# Designing a minibinder against a DUF3016 protein

How does a small protein grip an exposed strand edge, where backbone groups need hydrogen-bond partners and nonpolar patches lie among charged side chains? That is the problem posed by this site on a DUF3016 domain-containing protein from Myxococcia. All structures and binding effects here are computed, and however reasonable they look, none has been measured.

Target: MAMRIGSGLGTTLALALLGCGPGGVEHDIEERPLDQAVALDTVVQALAAKSVETATFVTVLLPDRTEWTVDVVGTNLPVAVEFLTAQDRERIGDRVPIQAAPDEMPRVVMVERKDTQQSLMLRVFTDQHFRFQPNPPPDMPEAPYTIREVQARLRRDVSDFIAWYRANNAPPAP

Starting binder, 69 residues: MEVTINGLKFSPKSPDERIIDIMFSEDYIEITVLDEDDIATVYYYTWDGEEWDEEIEEMTLEEWLKKQR

In silico complex, binder last:
């Protein structure tokens, strides 16, 4: 056994029983992503605020012609929004580009609704960029990543997508 | 299909091509089209203050997807 005497098992066990150290309470809480349900509700509400009616979990064809069920599509505007969780990223693999950093240029992927063959502009968000601190440390009085701030950023990004779509896809004046 | 992005009007050059991706900012636009043989053509547009300057690159869809990682 490479750790013959357990490498300080007696001492380590005492510290482990008190949590992560002498204080017993960790103040540097890990970030976690928005739950998919919270994110989808935020997206649907942001779209509704822009007068976009929605349906959820609609099957599309991705650029490689394979199927994917997207989270939200507009029913009165040919747009779609996907909020990728870690499980979604594993399942979708390389079949869509994913924005590498939250401040990179926005992008849309062109997809086709399977049932109607309607082309949609799909905006893809990843939960990696929408993380909050559920229990921020007390020595960080301006925690930049509350859940409300992260939801607000997602709402803003959805609103910006719709504003961009309309500015660039408005019909010509008569 | 024609799209307009920040004043740039774009259509694929062939009816056998389709737009698959658009990446954009105020002064940079990147449009990818895909043909029937899964060859992707990437159009790079940079605003120089007066007009959009175009550059073009071809690759397979598989190569294009790897570059997006």
């Amino acid at each position: 056994m490479a750790m013959r005497i357990g490498s300080g098992l007696g001492t380590t066990l005492a510290l482990a029983l008190l949590g992560c150290g002498p204080g017993g309470v960790e103040h540097d809480i890990e970030e976690r992503p928005l739950d998919q349900a919270v994110a989808l509700d935020t997206v649907v509400q942001a779209l509704a605020a822009k007068s976009v009616e929605t349906a959820t979990f609609v099957t599309v064809l991705l650029p490689d012609r394979t199927e994917w069920t997207v989270d939200v599509v507009g029913t009165n505007l040919p747009v779609a929004v996907e909020f990728l969780t870690a499980q979604d990223r594993e399942r979708i693999g390389d079949r869509v580009p994913i924005q590498a950093a939250p401040d990179e240029m926005p992008r849309v992927v062109m997809v086709e609704r399977k049932d109607t063959q309607q082309s949609l502009m799909l905006r893809v968000f990843t939960d990696q960029h929408f993380r909050f601190q559920p229990n921020p440390p007390p020595d960080m009085p301006e925690a930049p990543y509350t859940i409300r701030e992260v939801q607000a950023r997602l709402r803003r990004d959805v609103s910006d997508f719709i504003a961009w779509y309309r500015a660039n896809n408005a019909p010509p004046a008569p | 299909m024609e799209v307009t992005i920040n004043g740039l009007k774009f259509s694929p050059k062939s009816p056998d091509e389709r737009i698959i991706d658009i990446m954009f900012s105020e002064d940079y636009i990147e449009i990818t089209v895909l043909d029937e043989d899964d060859i992707a053509t990437v159009y790079y547009y940079t605003w120089d203050g007066e007009e959009w300057d175009e550059e073009i690159e071809e690759m397979t869809l598989e190569e294009w997807l790897k570059k997006q990682r």

The binder's third strand pairs with the target's backbone at Pro106, Val108 and Met110. Its first strand lies by the target's Trp164, and its helix faces target loops bearing Asp64, Asp94 and Pro97. Each variant is made from the incumbent, the best design so far, and compared with it.

1. What do Ile5→Val in the first strand and Leu61→Tyr in the helix do together? Predicted affinity rises, and this variant becomes the incumbent. Val5 only grazes the target's Trp164, which Ile5 rested against, while the binder's Asn6 gains a hydrogen bond to it. Tyr61 meets the target's Asp64, as leucine did. The smaller valine may let Asn6 settle, but neither replacement is tested alone here.

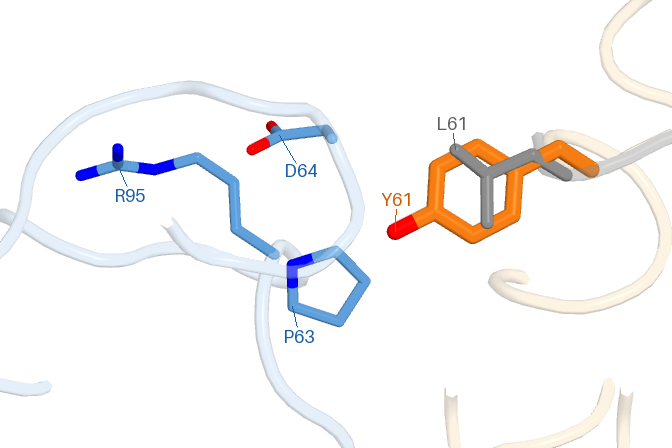
Leu61→Tyr near target Pro63, Asp64 and Arg95, with the old side chain gray, the new one orange and the target's residues blue. Throughout, dashed lines are the polar contacts of just the one model drawn; the discussion ignores those that don't recur across predictions.

2. How does Phe24→Trp, in the pairing strand, fare? It comes out ahead in the prediction and is carried forward. Tryptophan keeps the backbone bond to the target's Pro106 and the contacts with Pro106, Arg107 and Trp164, and it also reaches Val108. The larger ring probably covers this mostly nonpolar patch more fully.

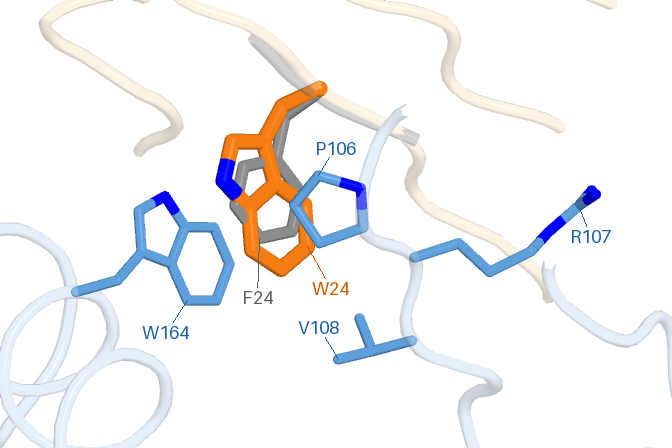
Phe24→Trp among target Pro106, Arg107, Val108 and Trp164.

3. What about Met23→Lys next door? The ranking hardly moves, so methionine stays. Lysine lies along the target's Met105 and Arg107 just as methionine did. Its long carbon chain seems an adequate substitute, despite bringing a positive charge close to Arg107.

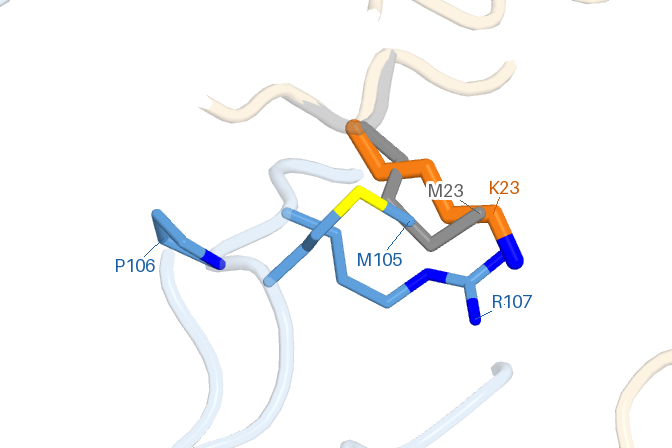
Met23→Lys beside target Met105, Pro106 and Arg107.

4. What follows from the reversal Tyr61→Leu? Predicted affinity is essentially unchanged, and tyrosine remains. Either side chain touches the target's Asp64. This suggests that the gain in variant 1 owes more to Val5, although the background now includes Trp24.

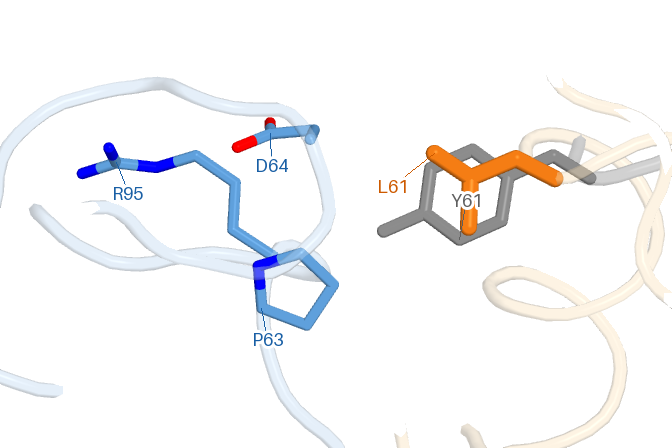
Tyr61→Leu near target Pro63, Asp64 and Arg95.

5. How do Arg18→Met and Asp21→Glu affect the pairing strand? The variant ranks far worse and is dropped. Arg18 donated a hydrogen bond to the backbone of the target's Pro63, whereas Met18 finds no lasting partner. Glu21 preserves the salt bridge to the target's Arg107. The lost hydrogen bond is the likelier cause, but the longer acid could contribute.

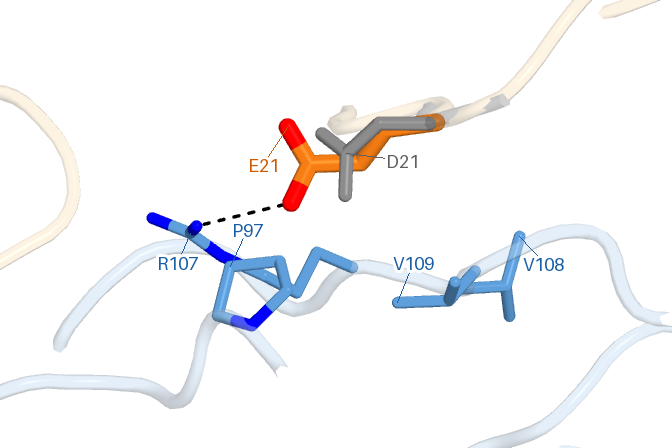
Asp21→Glu near target Pro97, Arg107, Val108 and Val109.

6. Where do Asn6→Ala in a loop, with Ile22→Asn and Trp24→Tyr in the pairing strand, leave the design? It falls far behind in the prediction and is discarded. No reliable bound arrangement emerges, so only the old contacts offer clues. Alanine cannot make Asn6's side-chain bond to the target's Trp164, and the other replacements put a polar group and a smaller ring where the target's Val108 was covered. Any of these could matter.

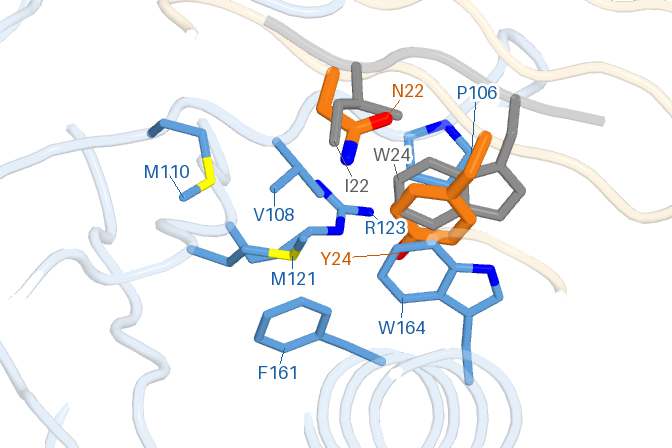
Trp24→Tyr and Ile22→Asn with target Pro106, Val108, Met110, Met121, Arg123, Phe161 and Trp164.

7. What does Leu34→Met do in the fourth strand? It ranks level with the incumbent, which stands. Methionine settles against the target's Pro63, which leucine only brushed, and the binder's Tyr61 now touches that proline too. The added contact brings no evident benefit.

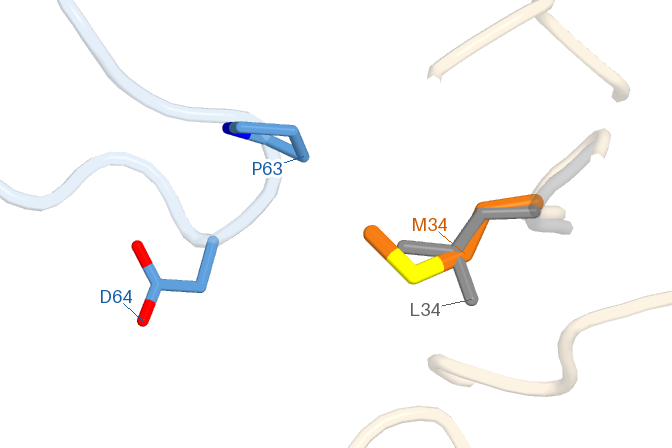
Leu34→Met beside target Pro63 and Asp64.

8. How does the loop replacement Asn6→Leu combine with Met23→Phe in the pairing strand? Predicted affinity falls sharply, and both are dropped. Leu6 retains the backbone bond to the target's Asn168 but loses the hydrogen bond to Trp164. Phe23 still meets the target's Met105 and Arg107, but the binder's Tyr28 loses Met105, while Tyr61 gains Pro63. Either the missing bond or crowding by the new ring could explain the fall.

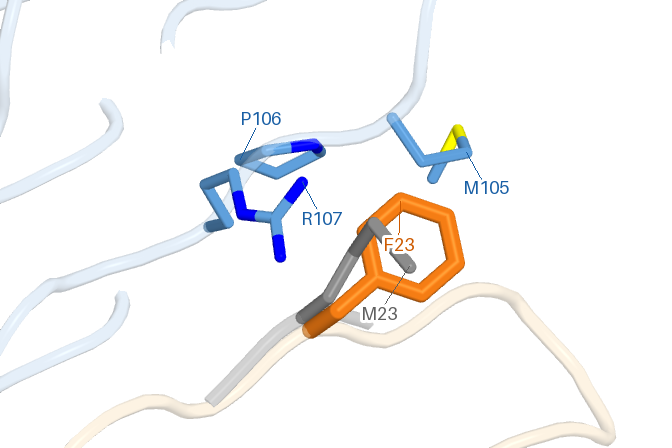
Met23→Phe beside target Met105, Pro106 and Arg107.

9. What comes of Trp24→Tyr together with Arg69→Tyr at the binder's tail? The pair ranks worse and is not kept. Tyr24 holds on to the target's Pro106 and Trp164 but gives up Arg107 and Val108. Tyr69 touches the target's Asp94 and Pro97 and hydrogen-bonds to the backbone of Val96, where arginine only skimmed Asp94. The loss at position 24 plausibly outweighs these additions, though the two are not separated.

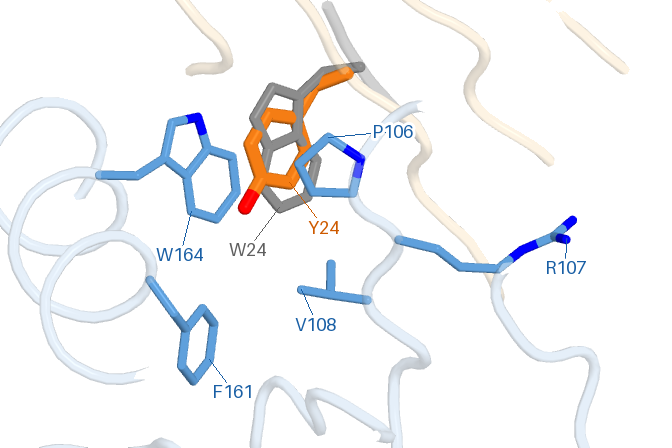
Trp24→Tyr among target Pro106, Arg107, Val108, Phe161 and Trp164.

10. And with phenylalanine in both strand and helix, Trp24→Phe and Tyr61→Phe? This variant comes out behind in the prediction, leaving the incumbent in place. Phe24 no longer reaches the target's Val108, while Phe61 keeps Asp64 and adds Pro63. Since variant 2 favors tryptophan over phenylalanine directly, position 24 is the probable cause.

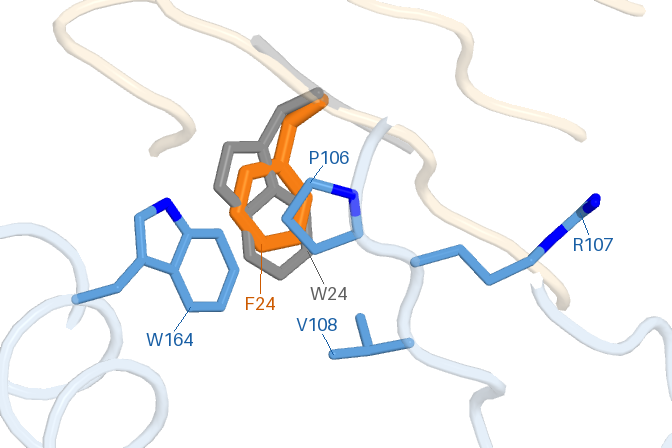
Trp24→Phe among target Pro106, Arg107, Val108 and Trp164.

11. What is the effect of Ile19→Leu in the pairing strand? Predicted affinity holds steady, and isoleucine is retained. Leucine makes only glancing contact with the target's Met110, against which isoleucine sat. A close fit here appears unnecessary, at least between these similar nonpolar side chains.

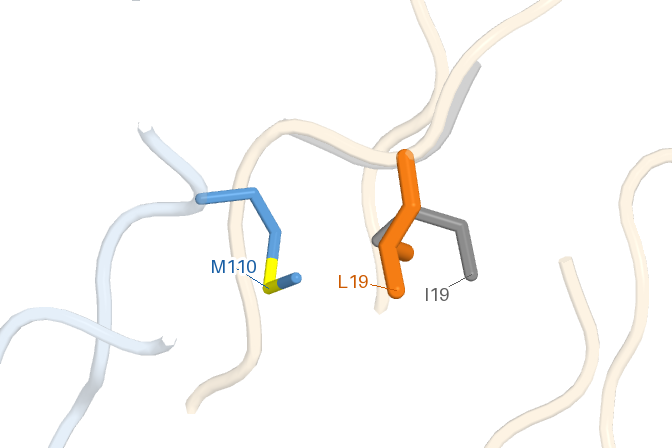
Ile19→Leu beside target Met110.

12. How do Ile22→Phe in the pairing strand and Tyr61→Thr in the helix compare with the incumbent? They rank much worse and are set aside. Phe22 keeps the backbone bond and contact with the target's Val108 and extends to Met110, Met121 and Trp164. The short Thr61 loses hold of the target's Asp64. The ring may overfill its space, or the helix may miss its support, but the contacts do not settle which.

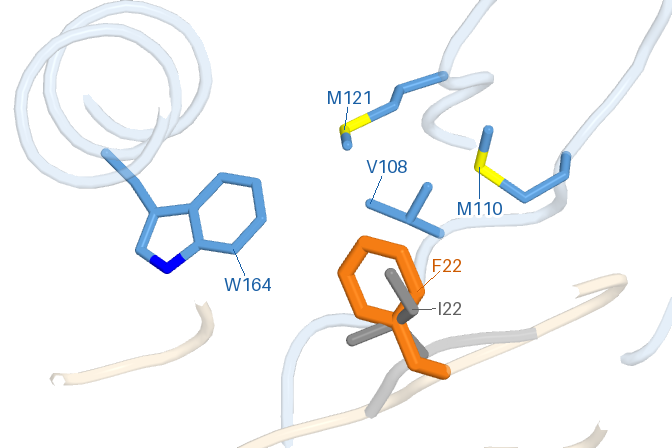
Ile22→Phe among target Val108, Met110, Met121 and Trp164.

13. What happens with Arg18→Glu and Ile19→Lys in the pairing strand, plus Tyr61→Asp in the helix? Predicted affinity drops steeply, and none is kept. The binder is no longer placed with any certainty. Glutamate cannot donate Arg18's hydrogen bond to the target's Pro63, lysine brings charge to the target's nonpolar Met110, and aspartate would face the target's acidic Asp64. Each is a possible liability.

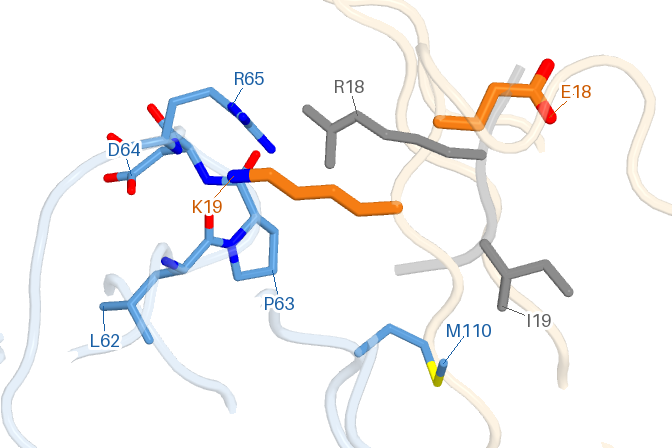
Ile19→Lys and Arg18→Glu, laid onto the earlier design's pose, with target Leu62, Pro63, Asp64, Arg65 and Met110.

14. What of Val3→Met, Trp24→Asn and Tyr28→Val, each in a different strand? The variant lands far behind in the prediction and is discarded. Its position on the target is too uncertain to read contacts from. Previously Val3 touched the target's Met121, Tyr28 touched Met105, and Trp24 spanned Pro106 to Trp164. Losing the large rings probably leaves nonpolar surface uncovered, though Met3 may share the blame.

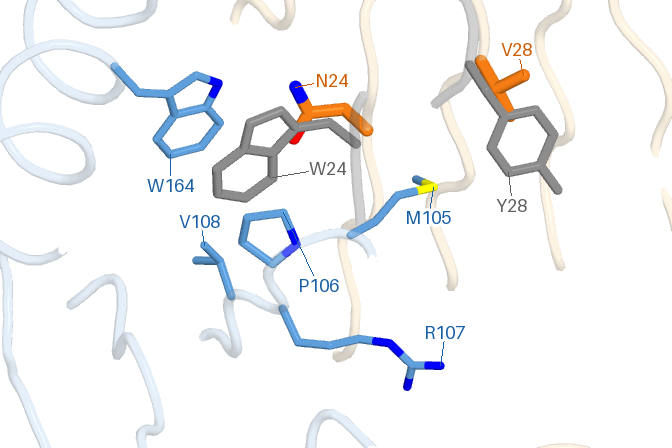
Trp24→Asn and Tyr28→Val with target Met105, Pro106, Arg107, Val108 and Trp164.

15. How does Thr4→Tyr in the first strand turn out? It ranks about the same, so threonine stays. Both side chains lie against the target's Asn168, and the ring finds no new partner, which may be why its bulk makes little difference.

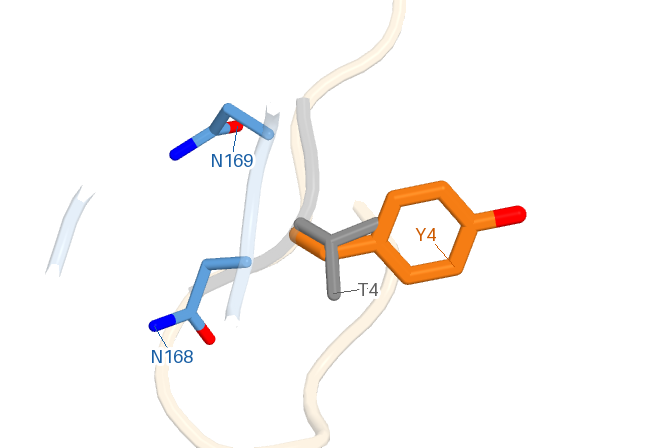
Thr4→Tyr near target Asn168 and Asn169.

16. What results from Met1→Gln at the terminus, Asp21→Phe in the pairing strand and Leu65→Lys in the helix? Predicted affinity rises, and all three enter the incumbent. Phe21 trades the salt bridge with the target's Arg107 for contact with Arg107 and Pro97, both suitable neighbors for an aromatic ring. Lys65 forms a salt bridge with the target's Asp94, which leucine scarcely reached, and Gln1 brushes the target's Met110. Meanwhile the binder's Gln68 loses its hydrogen bond to Arg107, and Glu62 comes near the like-charged Asp94. Phe21 and Lys65 look the likeliest contributors, but neither is isolated.

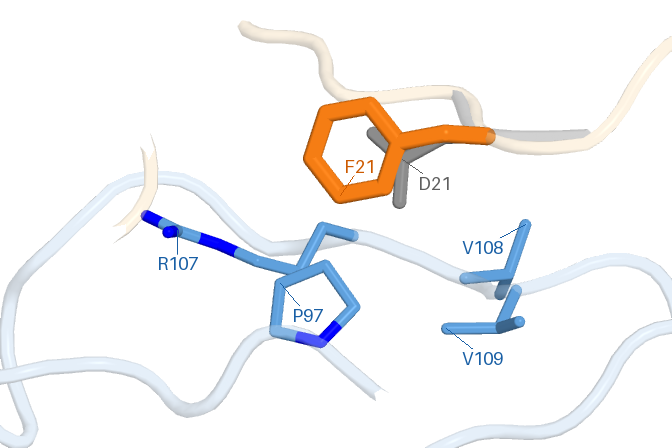
Asp21→Phe near target Pro97, Arg107, Val108 and Val109.

The best design overall is variant 16, which carries Gln1, Val5, Phe21, Trp24, Tyr61 and Lys65. It ranks far better than the start, and its modelled interface is confident.

Final binder: QEVTVNGLKFSPKSPDERIIFIMWSEDYIEITVLDEDDIATVYYYTWDGEEWDEEIEEMTYEEWKKKQR

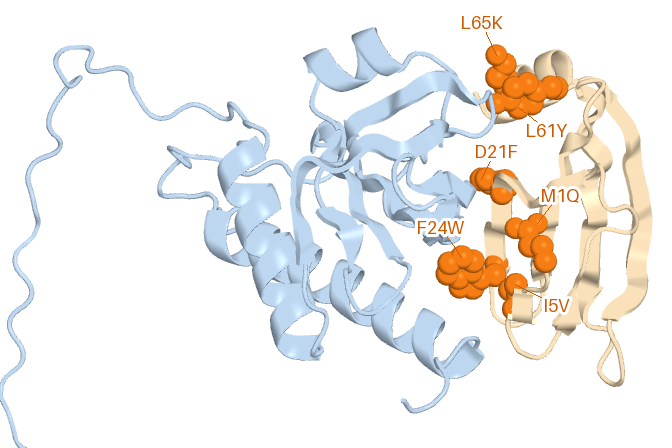
The whole final complex, with the target pale blue, the binder pale orange and side chains that differ from the start as orange spheres.

What does this target want from a binder? The predictions favor a strand whose positions 20, 22 and 24 pair with the target's backbone at Met110, Val108 and Pro106. The clearest side-chain preference is tryptophan at 24, reaching the target's Val108 and Trp164. Evidence from combined replacements supports keeping isoleucine at 22 and the hydrogen-bond donors Asn6 and Arg18. It also favors Val5, and an aromatic ring at 21 together with a positive charge at 65 facing the target's Asp94.

Binder positions 4, 19, 23 and 34 each tolerate the replacement tested there alone, and 61 accepts leucine or tyrosine. The predictions argue against smaller side chains at 24 and, less decisively, against polar or bulky ones at 22, short polar ones at 61, and removing the donors at 6 and 18.